The starting design is a 118-residue nanobody set against a peptidyl-prolyl cis-trans isomerase from Thermoactinomycetaceae (possibly just one domain of it), which it meets with all three CDRs and part of its framework. All structures and outcomes here are computed predictions, and none has been measured.

Target: MEAIILITGKVNHTVTLDPTLWIFDERRFEMKEYFPDIDGLGMEFAPFLAHAEPQVDADHVVLHQQDGTQIPLSLKAAQQAILQFAEQGKPIGSDGPALFYLNDGSHRNQPIGSIRKVEVK

Starting binder: QVQLVESGGGLVQAGGSLRLSCVVSGSILGLTAMGWYRQAPGKQRELVAAIIWLVIIYYVDSVKGRFTISKDNAKKTVYLQMNSLKPEDTADYFCNLRDAKKADFNVWGQGTQVTVSS

A model of the two together, with the target as the first chain:
């Protein structure tokens, strides 16, 4: 399954995320730790964003969905985000490869799916 | 609960082959991720090969084309066929099982030593 997400833009390093490998990533956690009503496994986005090393003048990110939709987020919101990669023992389906959850109390049950690129601007 | 027993390690000359086996106490039909790790002396443990979501095959770059992971559900066994072995493949090899329903399901075997002489 072709399941990658790029981090690019105003960064020192382009980073490729492969959620199929996150089952072996020791940083994975159960989604219930952040969202009691959500079953599955997730990863924090912040370490991946940090690995990309946003440039000092970076201001925000834009999530690029498979259909071309662009969703702007503050850098703080991106740093707090949770990416779900497994649901009920299965990979994320057609909205995959991961579901992006804002961790600010809003839209807990309405994650952002079908993301292919996170562009730092 | 689930237990793993590895076998098939040993001493082999460079260019040789070994097949590692990992026998699982319990069904492997529902397991989400089955992998082989290795750890050389003084090195961190690394994932070498895996079967993920029952069908996705992963290999670390250093073993692509030489190692093949497979499973036999009837025998409850995961295999690692290692061909064209090199001295840098010398390590303890560990079978590992993970489940996508629970983050704390993380089962290891005791390992099997592979030594590749030049």
């Amino acid at each position: 399954m072709e399941a990658i997400i790029l981090i690019t833009g105003k960064v020192n390093h382009t980073v490729t995320l492969d959620p199929t490998l996150w089952i072996f990533d020791e940083r994975r956690f159960e989604m219930k730790e952040y969202f009691p009503d959500i079953d599955g496994l997730g990863m924090e986005f912040a370490p991946f964003l940090a690995h990309a090393e946003p440039q000092v003048d970076a201001d925000h990110v834009v999530l690029h969905q498979q259909d071309g939709t662009q969703i702007p987020l503050s850098l703080k919101a991106a740093q707090q985000a949770i990416l779900q990669f497994a649901e009920q023992g299965k990979p994320i389906g057609s909205d995959g490869p991961a579901l992006f959850y804002l961790n600010d109390g809003s839209h807990r049950n309405q994650p952002i799916g079908s993301i292919r690129k996170v562009e730092v601007k | 609960q689930v237990q793993l027993v590895e076998s098939g390690g040993g001493l082999v000359q460079a260019g040789g082959s070994l097949r590692l086996s990992c026998v699982v106490s319990g069904s492997i039909l529902g397991l989400t991720a089955m992998g082989w790790y290795r750890q050389a002396p003084g090195k961190q443990r690394e994932l070498v090969a895996a079967i993920i979501w029952l069908v996705i095959i992963y290999y670390v770059d250093s073993v692509k084309g030489r190692f093949t992971i497979s499973k036999d559900n009837a025998k409850k066994t995961v295999y690692l066929q290692m061909n064209s072995l090199k001295p840098e493949d010398t390590a303890d090899y560990f079978c590992n099982l993970r489940d996508a329903k629970k983050a704390d399901f993380n089962v290891w075997g005791q390992g099997t030593q592979v030594t590749v002489s030049s």

Numbering runs sequentially along each chain, without an antibody scheme. The binder's Ala33, Tyr37, Leu47, Ala50 and Ile52 surround target Phe24, and its Arg98 forms a salt bridge with target Glu26. Binder Trp53 lies against target Ala86, Lys90 and Pro91, while Ala103 hydrogen-bonds through its backbone to target Arg28 and Glu30. This is the initial reference, the design each new one is built from and compared with.

Bottom line on leucine 31 to glutamate with lysine 102 to arginine: improved predicted binding. Leu31 had no stable contact, whereas Glu31 rests against target Gly89, Lys90 and Pro91 and makes a backbone hydrogen bond with Gly89. Position 102 stays peripheral, so the new CDR1 contact is the likelier cause. Both swaps enter the reference.

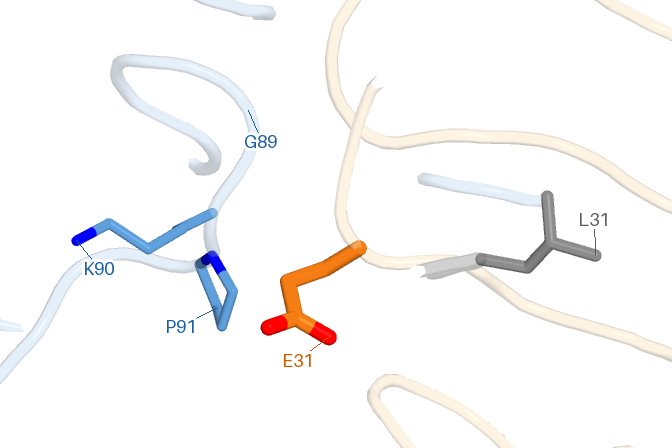
Leucine 31 to glutamate beside target Gly89, Lys90 and Pro91, with the old side chain gray, the new one orange and the target blue. Here and below, any dashes link polar atoms that lie close in one sampled model; the text follows the consensus of the predictions, so the two can differ.

Bearing tryptophan 53 to asparagine, isoleucine 56 to tyrosine and arginine 98 to lysine, the binder is predicted to bind far less strongly. No reliable pose emerges. The old residues touched target Ile23 and Pro91, Thr20, and Glu26 respectively, so several supports are disturbed at once.

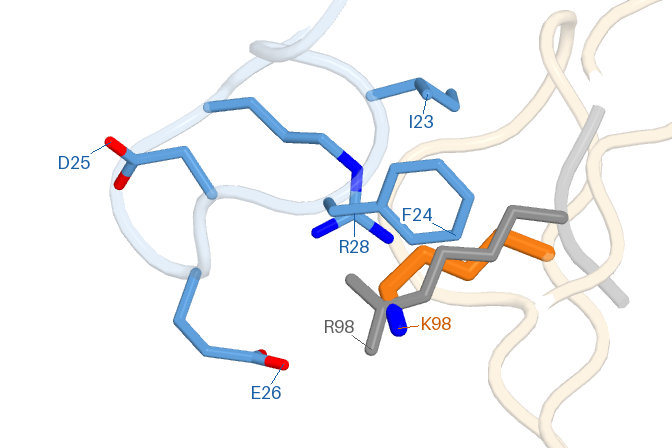
Arginine 98 to lysine near target Ile23, Phe24, Glu26 and Arg28.

Consider alanine 50 to lysine, lysine 101 to asparagine and arginine 102 to tyrosine, which together sharply worsen predicted binding. The binder cannot be placed with confidence. Plausibly, a long charged side chain fits badly where Ala50 met target Phe24, and Asn101 cannot replace the salt bridge to target Asp39.

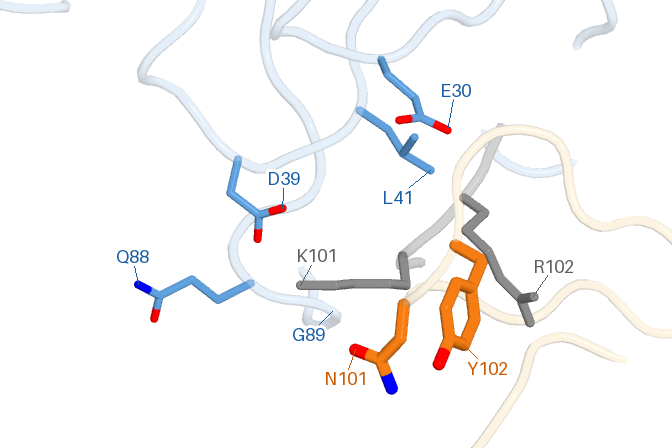
Lysine 101 to asparagine and arginine 102 to tyrosine near target Glu30, Asp39 and Leu41.

For alanine 33 to proline, alanine 103 to leucine and aspartate 104 to leucine, the prediction is much poorer binding. The pose is uncertain. Proline may distort the backbone beside target Ile23 and Phe24, or the leucines may upset Ala103's hydrogen bonds. Removing the like-charge pairing of Asp104 with target Glu30 does not rescue the design.

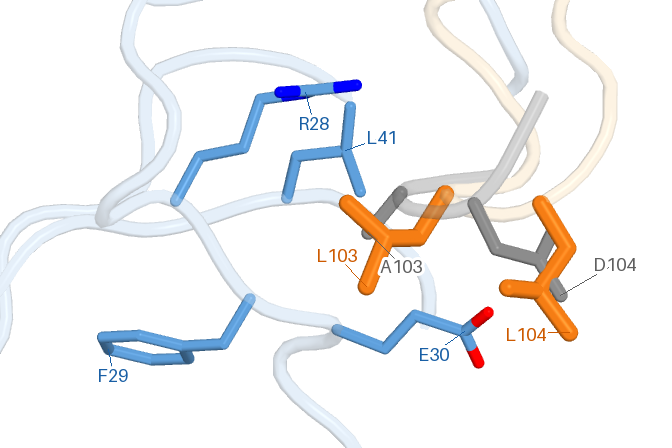
Alanine 103 and aspartate 104 to leucine near target Arg28, Phe29 and Glu30.

With glutamate 31 to aspartate, methionine 34 to isoleucine and alanine 100 to glycine, the binder is expected to bind more strongly. The shorter Asp31 keeps the backbone bond and gains a salt bridge to target Lys90. Ile34 remains marginal. Gly100 gives up close packing, while binder Trp53 adds target Phe85, Ala86 and Lys90, perhaps using the freed space. All three swaps carry forward.

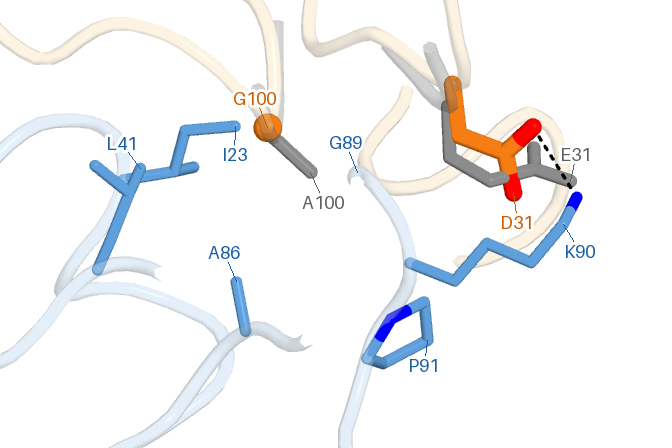
Glutamate 31 to aspartate and alanine 100 to glycine around target Ala86, Gly89, Lys90 and Pro91.

Take isoleucine 28 to valine, tryptophan 53 to phenylalanine and glycine 100 to asparagine, which worsen modelled binding. Binder position 28 makes no lasting contact either way. The smaller ring at 53 loses target Ile23 and Phe85, Asn100 packs only against Gly89, and Asp31's salt bridge goes. The hydrophobic patch seems to be left underfilled.

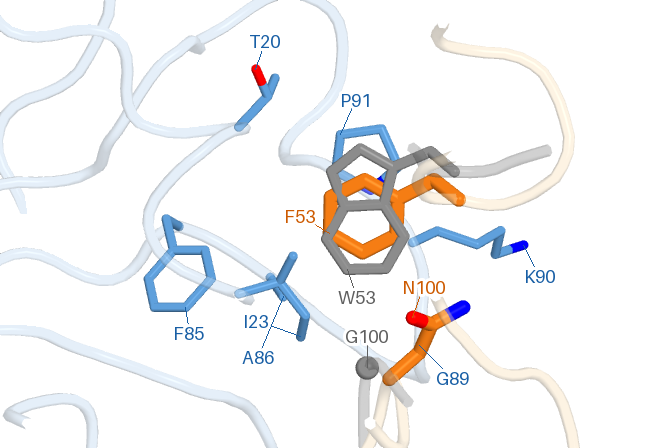
Tryptophan 53 to phenylalanine and glycine 100 to asparagine near target Ile23, Phe85, Ala86 and Pro91.

The verdict on isoleucine 52 to valine, tyrosine 58 to methionine and arginine 98 to lysine is poorer predicted binding. Val52 loses target Thr20, while Met58 keeps Leu21 and adds Phe24. Lys98 retains the charge but loses the Glu26 salt bridge and the hydrogen bonds to the Ile23 and Phe24 backbone. Arginine's branched tip, with several hydrogen-bond donors, probably matters here.

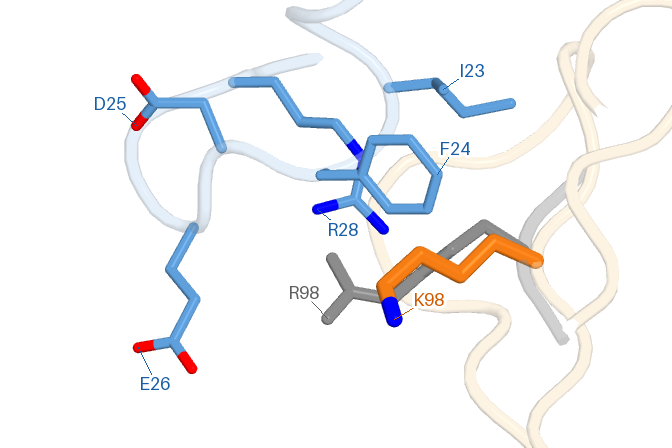
Arginine 98 to lysine beside target Ile23, Phe24 and Glu26.

Carrying alanine 33 to serine, lysine 101 to arginine and arginine 102 to lysine, the binder is predicted to bind less strongly. Ser33 keeps the same neighbours but brings a hydroxyl to a greasy spot, and position 102 remains peripheral. Arg101 bonds to the backbone of target Gln88 instead of pairing with Asp39, which may be part of the cost.

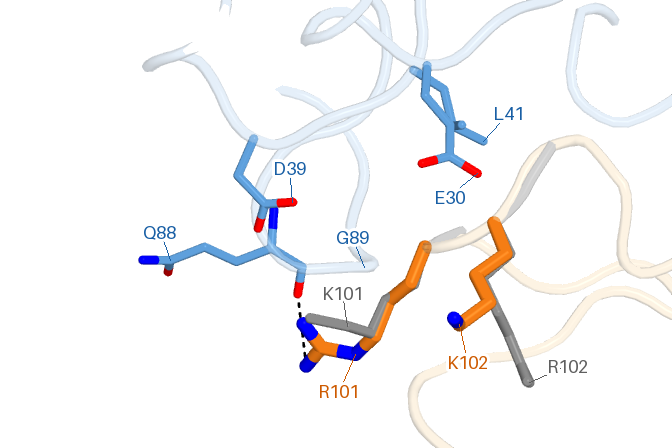
Lysine 101 to arginine and arginine 102 to lysine near target Glu30, Asp39 and Gln88.

Consider glycine 35 to alanine, isoleucine 56 to threonine and tyrosine 58 to serine, which greatly worsen computed binding. Ala35 reaches target Phe24, but binder Leu47 loses it. The smaller, polar Thr56 and Ser58 let go of target Thr20 and Leu21, suggesting that this short helix needs hydrophobic cover.

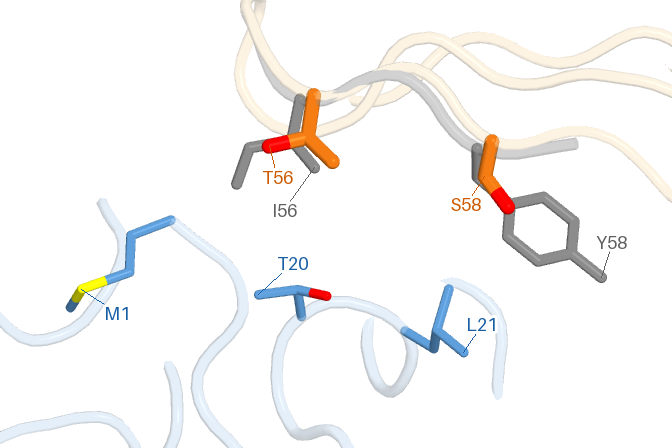
Isoleucine 56 to threonine and tyrosine 58 to serine near target Thr20 and Leu21.

Bottom line on isoleucine 52 to threonine, tryptophan 53 to phenylalanine and glycine 100 to phenylalanine: improved predicted binding. Positions 52 and 53 lose their stable contacts. Phe100, however, packs against target Ile23, Phe85, Ala86, Gly89, Lys90 and Pro91, apparently taking over the tryptophan's job from CDR3. Binder Ile57 also settles onto target Leu21 and Phe24. This becomes the reference.

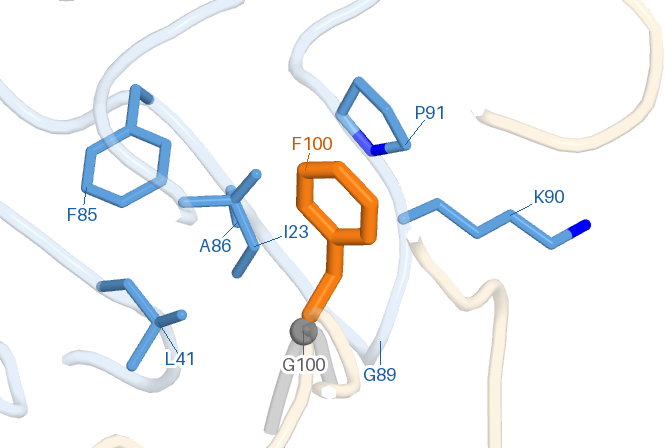
Glycine 100 to phenylalanine among target Ile23, Phe85, Ala86, Gly89, Lys90 and Pro91.

Bearing alanine 33 to serine, phenylalanine 100 to asparagine and lysine 101 to asparagine, the binder is expected to bind much less strongly. There is no dependable pose to inspect, but the swaps remove both the ring in that patch and the charge facing target Asp39.

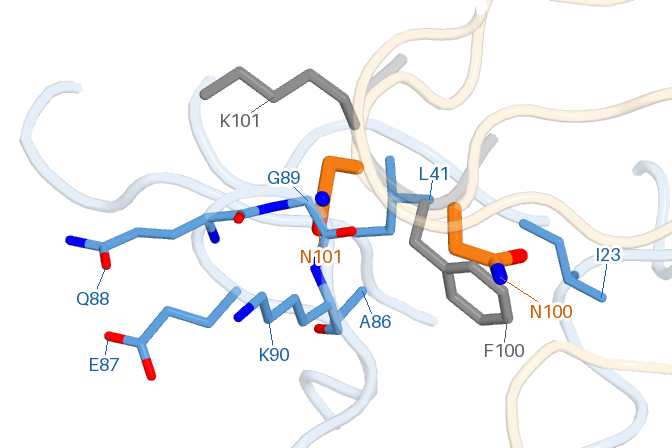
Phenylalanine 100 and lysine 101 to asparagine near target Ile23, Ala86 and Gly89.

Take threonine 52 to isoleucine and phenylalanine 100 to asparagine, which greatly worsen predicted binding. Ile52 gains target Ile23 and Phe24, and binder Phe53 returns to the interface. Yet Asn100 keeps only target Gly89, and Asp31 loses its backbone bond. The CDR2 gains seem no substitute for the ring at 100.

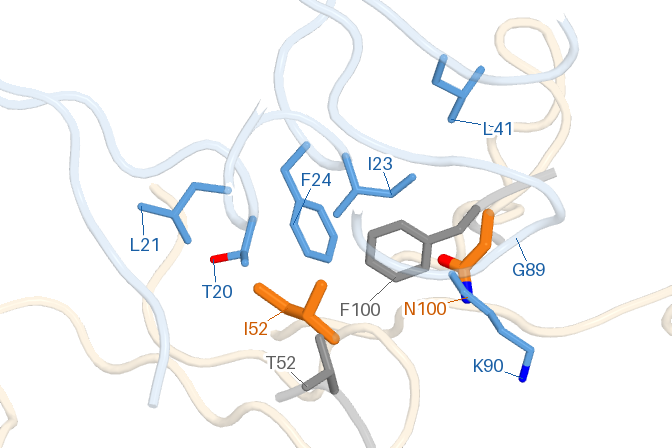
Phenylalanine 100 to asparagine and threonine 52 to isoleucine near target Ile23, Phe24 and Gly89.

For phenylalanine 100 to asparagine, lysine 101 to asparagine and phenylalanine 105 to valine, the prediction is far poorer binding. Asn100 again shrinks to a contact with target Gly89, and Asp31's backbone bond disappears. Asn101 trades the Asp39 salt bridge for a hydrogen bond to the Gly89 backbone, while Val105 gains a backbone bond to target Arg28.

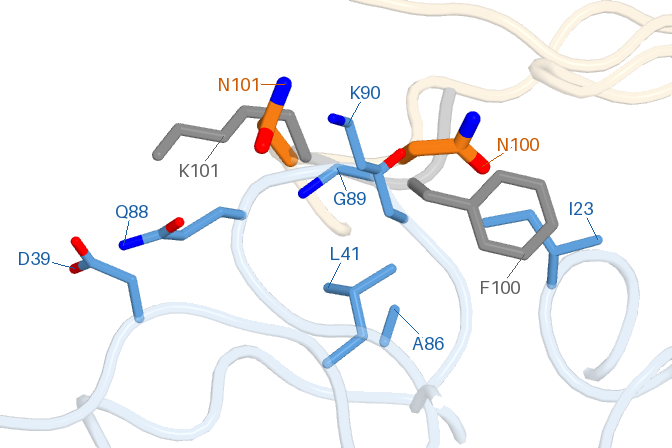
Phenylalanine 100 and lysine 101 to asparagine around target Ile23, Asp39 and Gly89.

With isoleucine 34 to leucine, glycine 35 to serine and phenylalanine 100 to methionine, the binder is modelled as binding far less strongly. Met100 touches the same target residues as the ring did, but the pose shifts and binder Tyr37 and Ile57 lose target Phe24. Positions 34 and 35 hardly touch the target, so the contacts do not identify the cause.

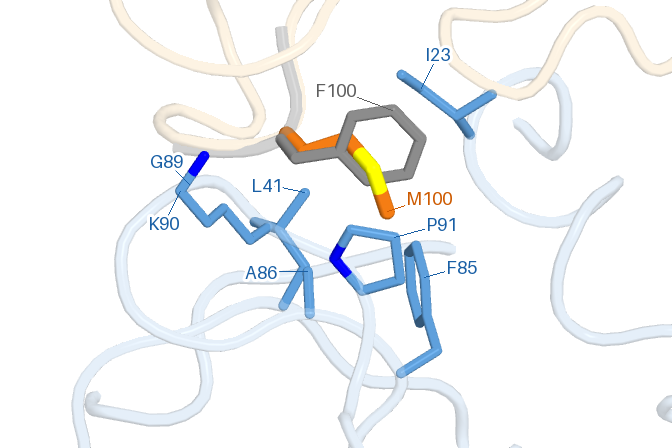
Phenylalanine 100 to methionine among target Ile23, Phe85, Ala86 and Pro91.

Consider lysine 101 to asparagine and phenylalanine 105 to valine, which worsen predicted binding. Asn101 again exchanges the salt bridge with target Asp39 for a bond to Gly89, Val105 bonds to Arg28, and Phe100 slips off target Phe85. The drop is smaller than when these same swaps came with Asn100, which isolates a contribution from Phe100.

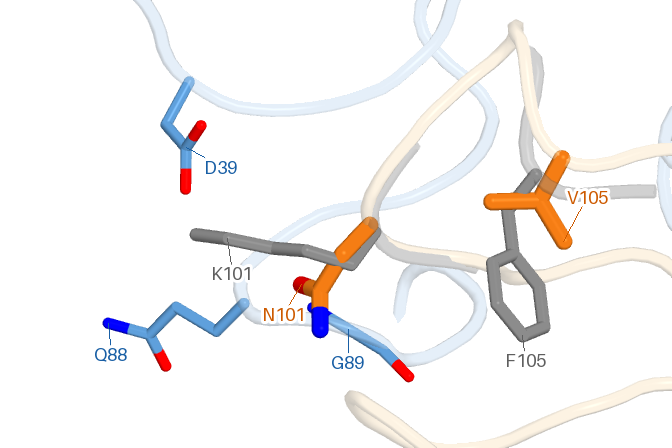
Lysine 101 to asparagine and phenylalanine 105 to valine, with target Asp39, Gln88 and Gly89.

The verdict on arginine 98 to tyrosine with aspartate 99 to arginine is much poorer predicted binding. No convincing pose is found. Asp99 only grazed target Ile23 and Leu41, so losing Arg98's salt bridge and hydrogen bond is the more obvious suspect.

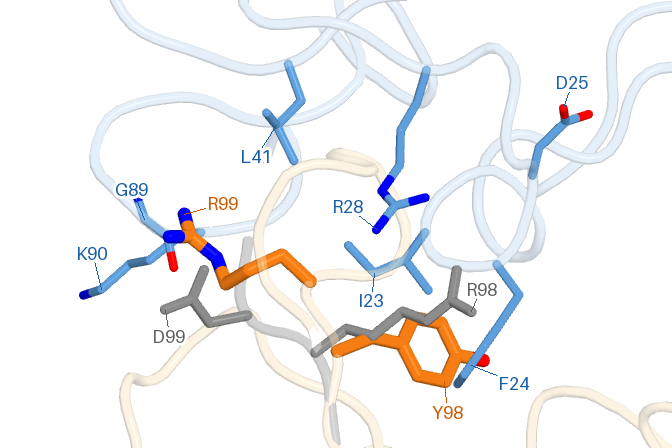
Arginine 98 to tyrosine and aspartate 99 to arginine near target Ile23, Phe24 and Arg28.

Carrying threonine 32 to isoleucine and phenylalanine 105 to valine, the binder is predicted to bind with about unchanged strength. Position 32 stays off the target and 105 only brushes target Arg28, so the reference stands. Val105 looks tolerated, which points to Asn101 as the liability when those two were paired.

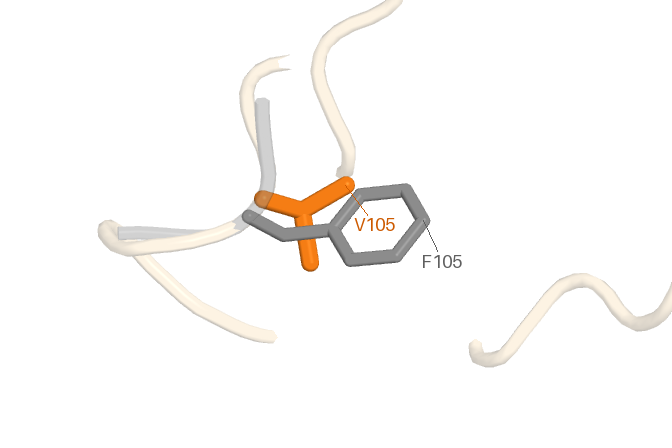
Phenylalanine 105 to valine, with no target residue close enough to draw.

Take isoleucine 57, phenylalanine 100 and lysine 101 each to tyrosine, which together worsen computed binding. Tyr57 leaves target Leu21 and Phe24, Tyr100 keeps most of its patch but misses Phe85, and Tyr101 lies against Gln88 and Gly89 without the Asp39 salt bridge. Any of these losses could contribute.

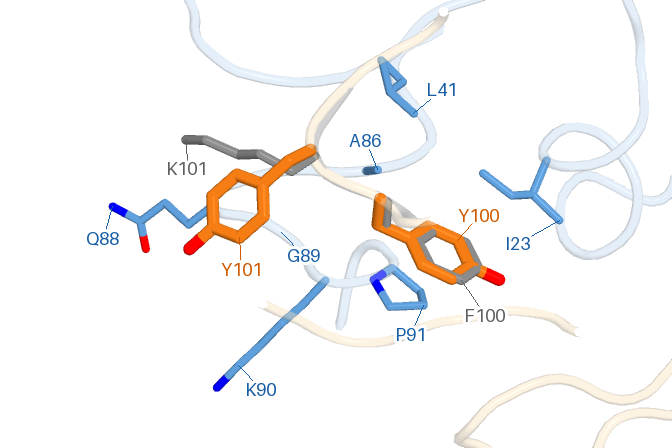
Phenylalanine 100 and lysine 101 to tyrosine near target Ile23, Ala86, Gln88 and Gly89.

The best design therefore carries Asp31, Ile34, Thr52, Phe53, Phe100 and Arg102. It has a confidently modelled interface and is predicted to bind far better than the start.

Final binder: QVQLVESGGGLVQAGGSLRLSCVVSGSILGDTAIGWYRQAPGKQRELVAAITFLVIIYYVDSVKGRFTISKDNAKKTVYLQMNSLKPEDTADYFCNLRDFKRADFNVWGQGTQVTVSS

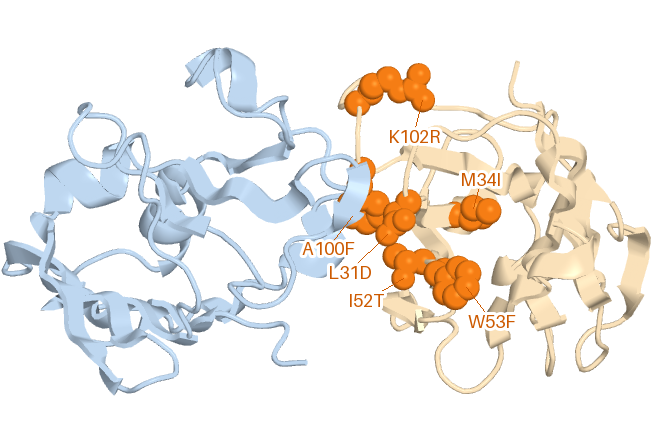
The final complex, with the target pale blue, the binder pale orange and the side chains that differ from the start as orange spheres.

Against this target, the predictions favor covering two neighbouring hydrophobic sites. Target Leu21 and Phe24 suit nonpolar or aromatic partners: small Ala33 and Ala50, with Tyr37, Leu47, Ile57 and Tyr58 around them. The patch from target Ile23 to Phe85, Ala86 and Pro91 suits an aromatic ring, best supplied here by binder Phe100.

Around those sites, they favor binder Arg98 facing target Glu26, Lys101 facing Asp39, an acidic residue at 31 bonding through its backbone to Gly89, and Ala103's backbone against Arg28 and Glu30. Binder positions 32 and 105 appear tolerant. The predictions argue against asparagine at 100, replacing Arg98 or Lys101 even with another positive residue, and stripping hydrophobic cover from target Leu21 and Phe24, though most of this evidence comes from combined swaps.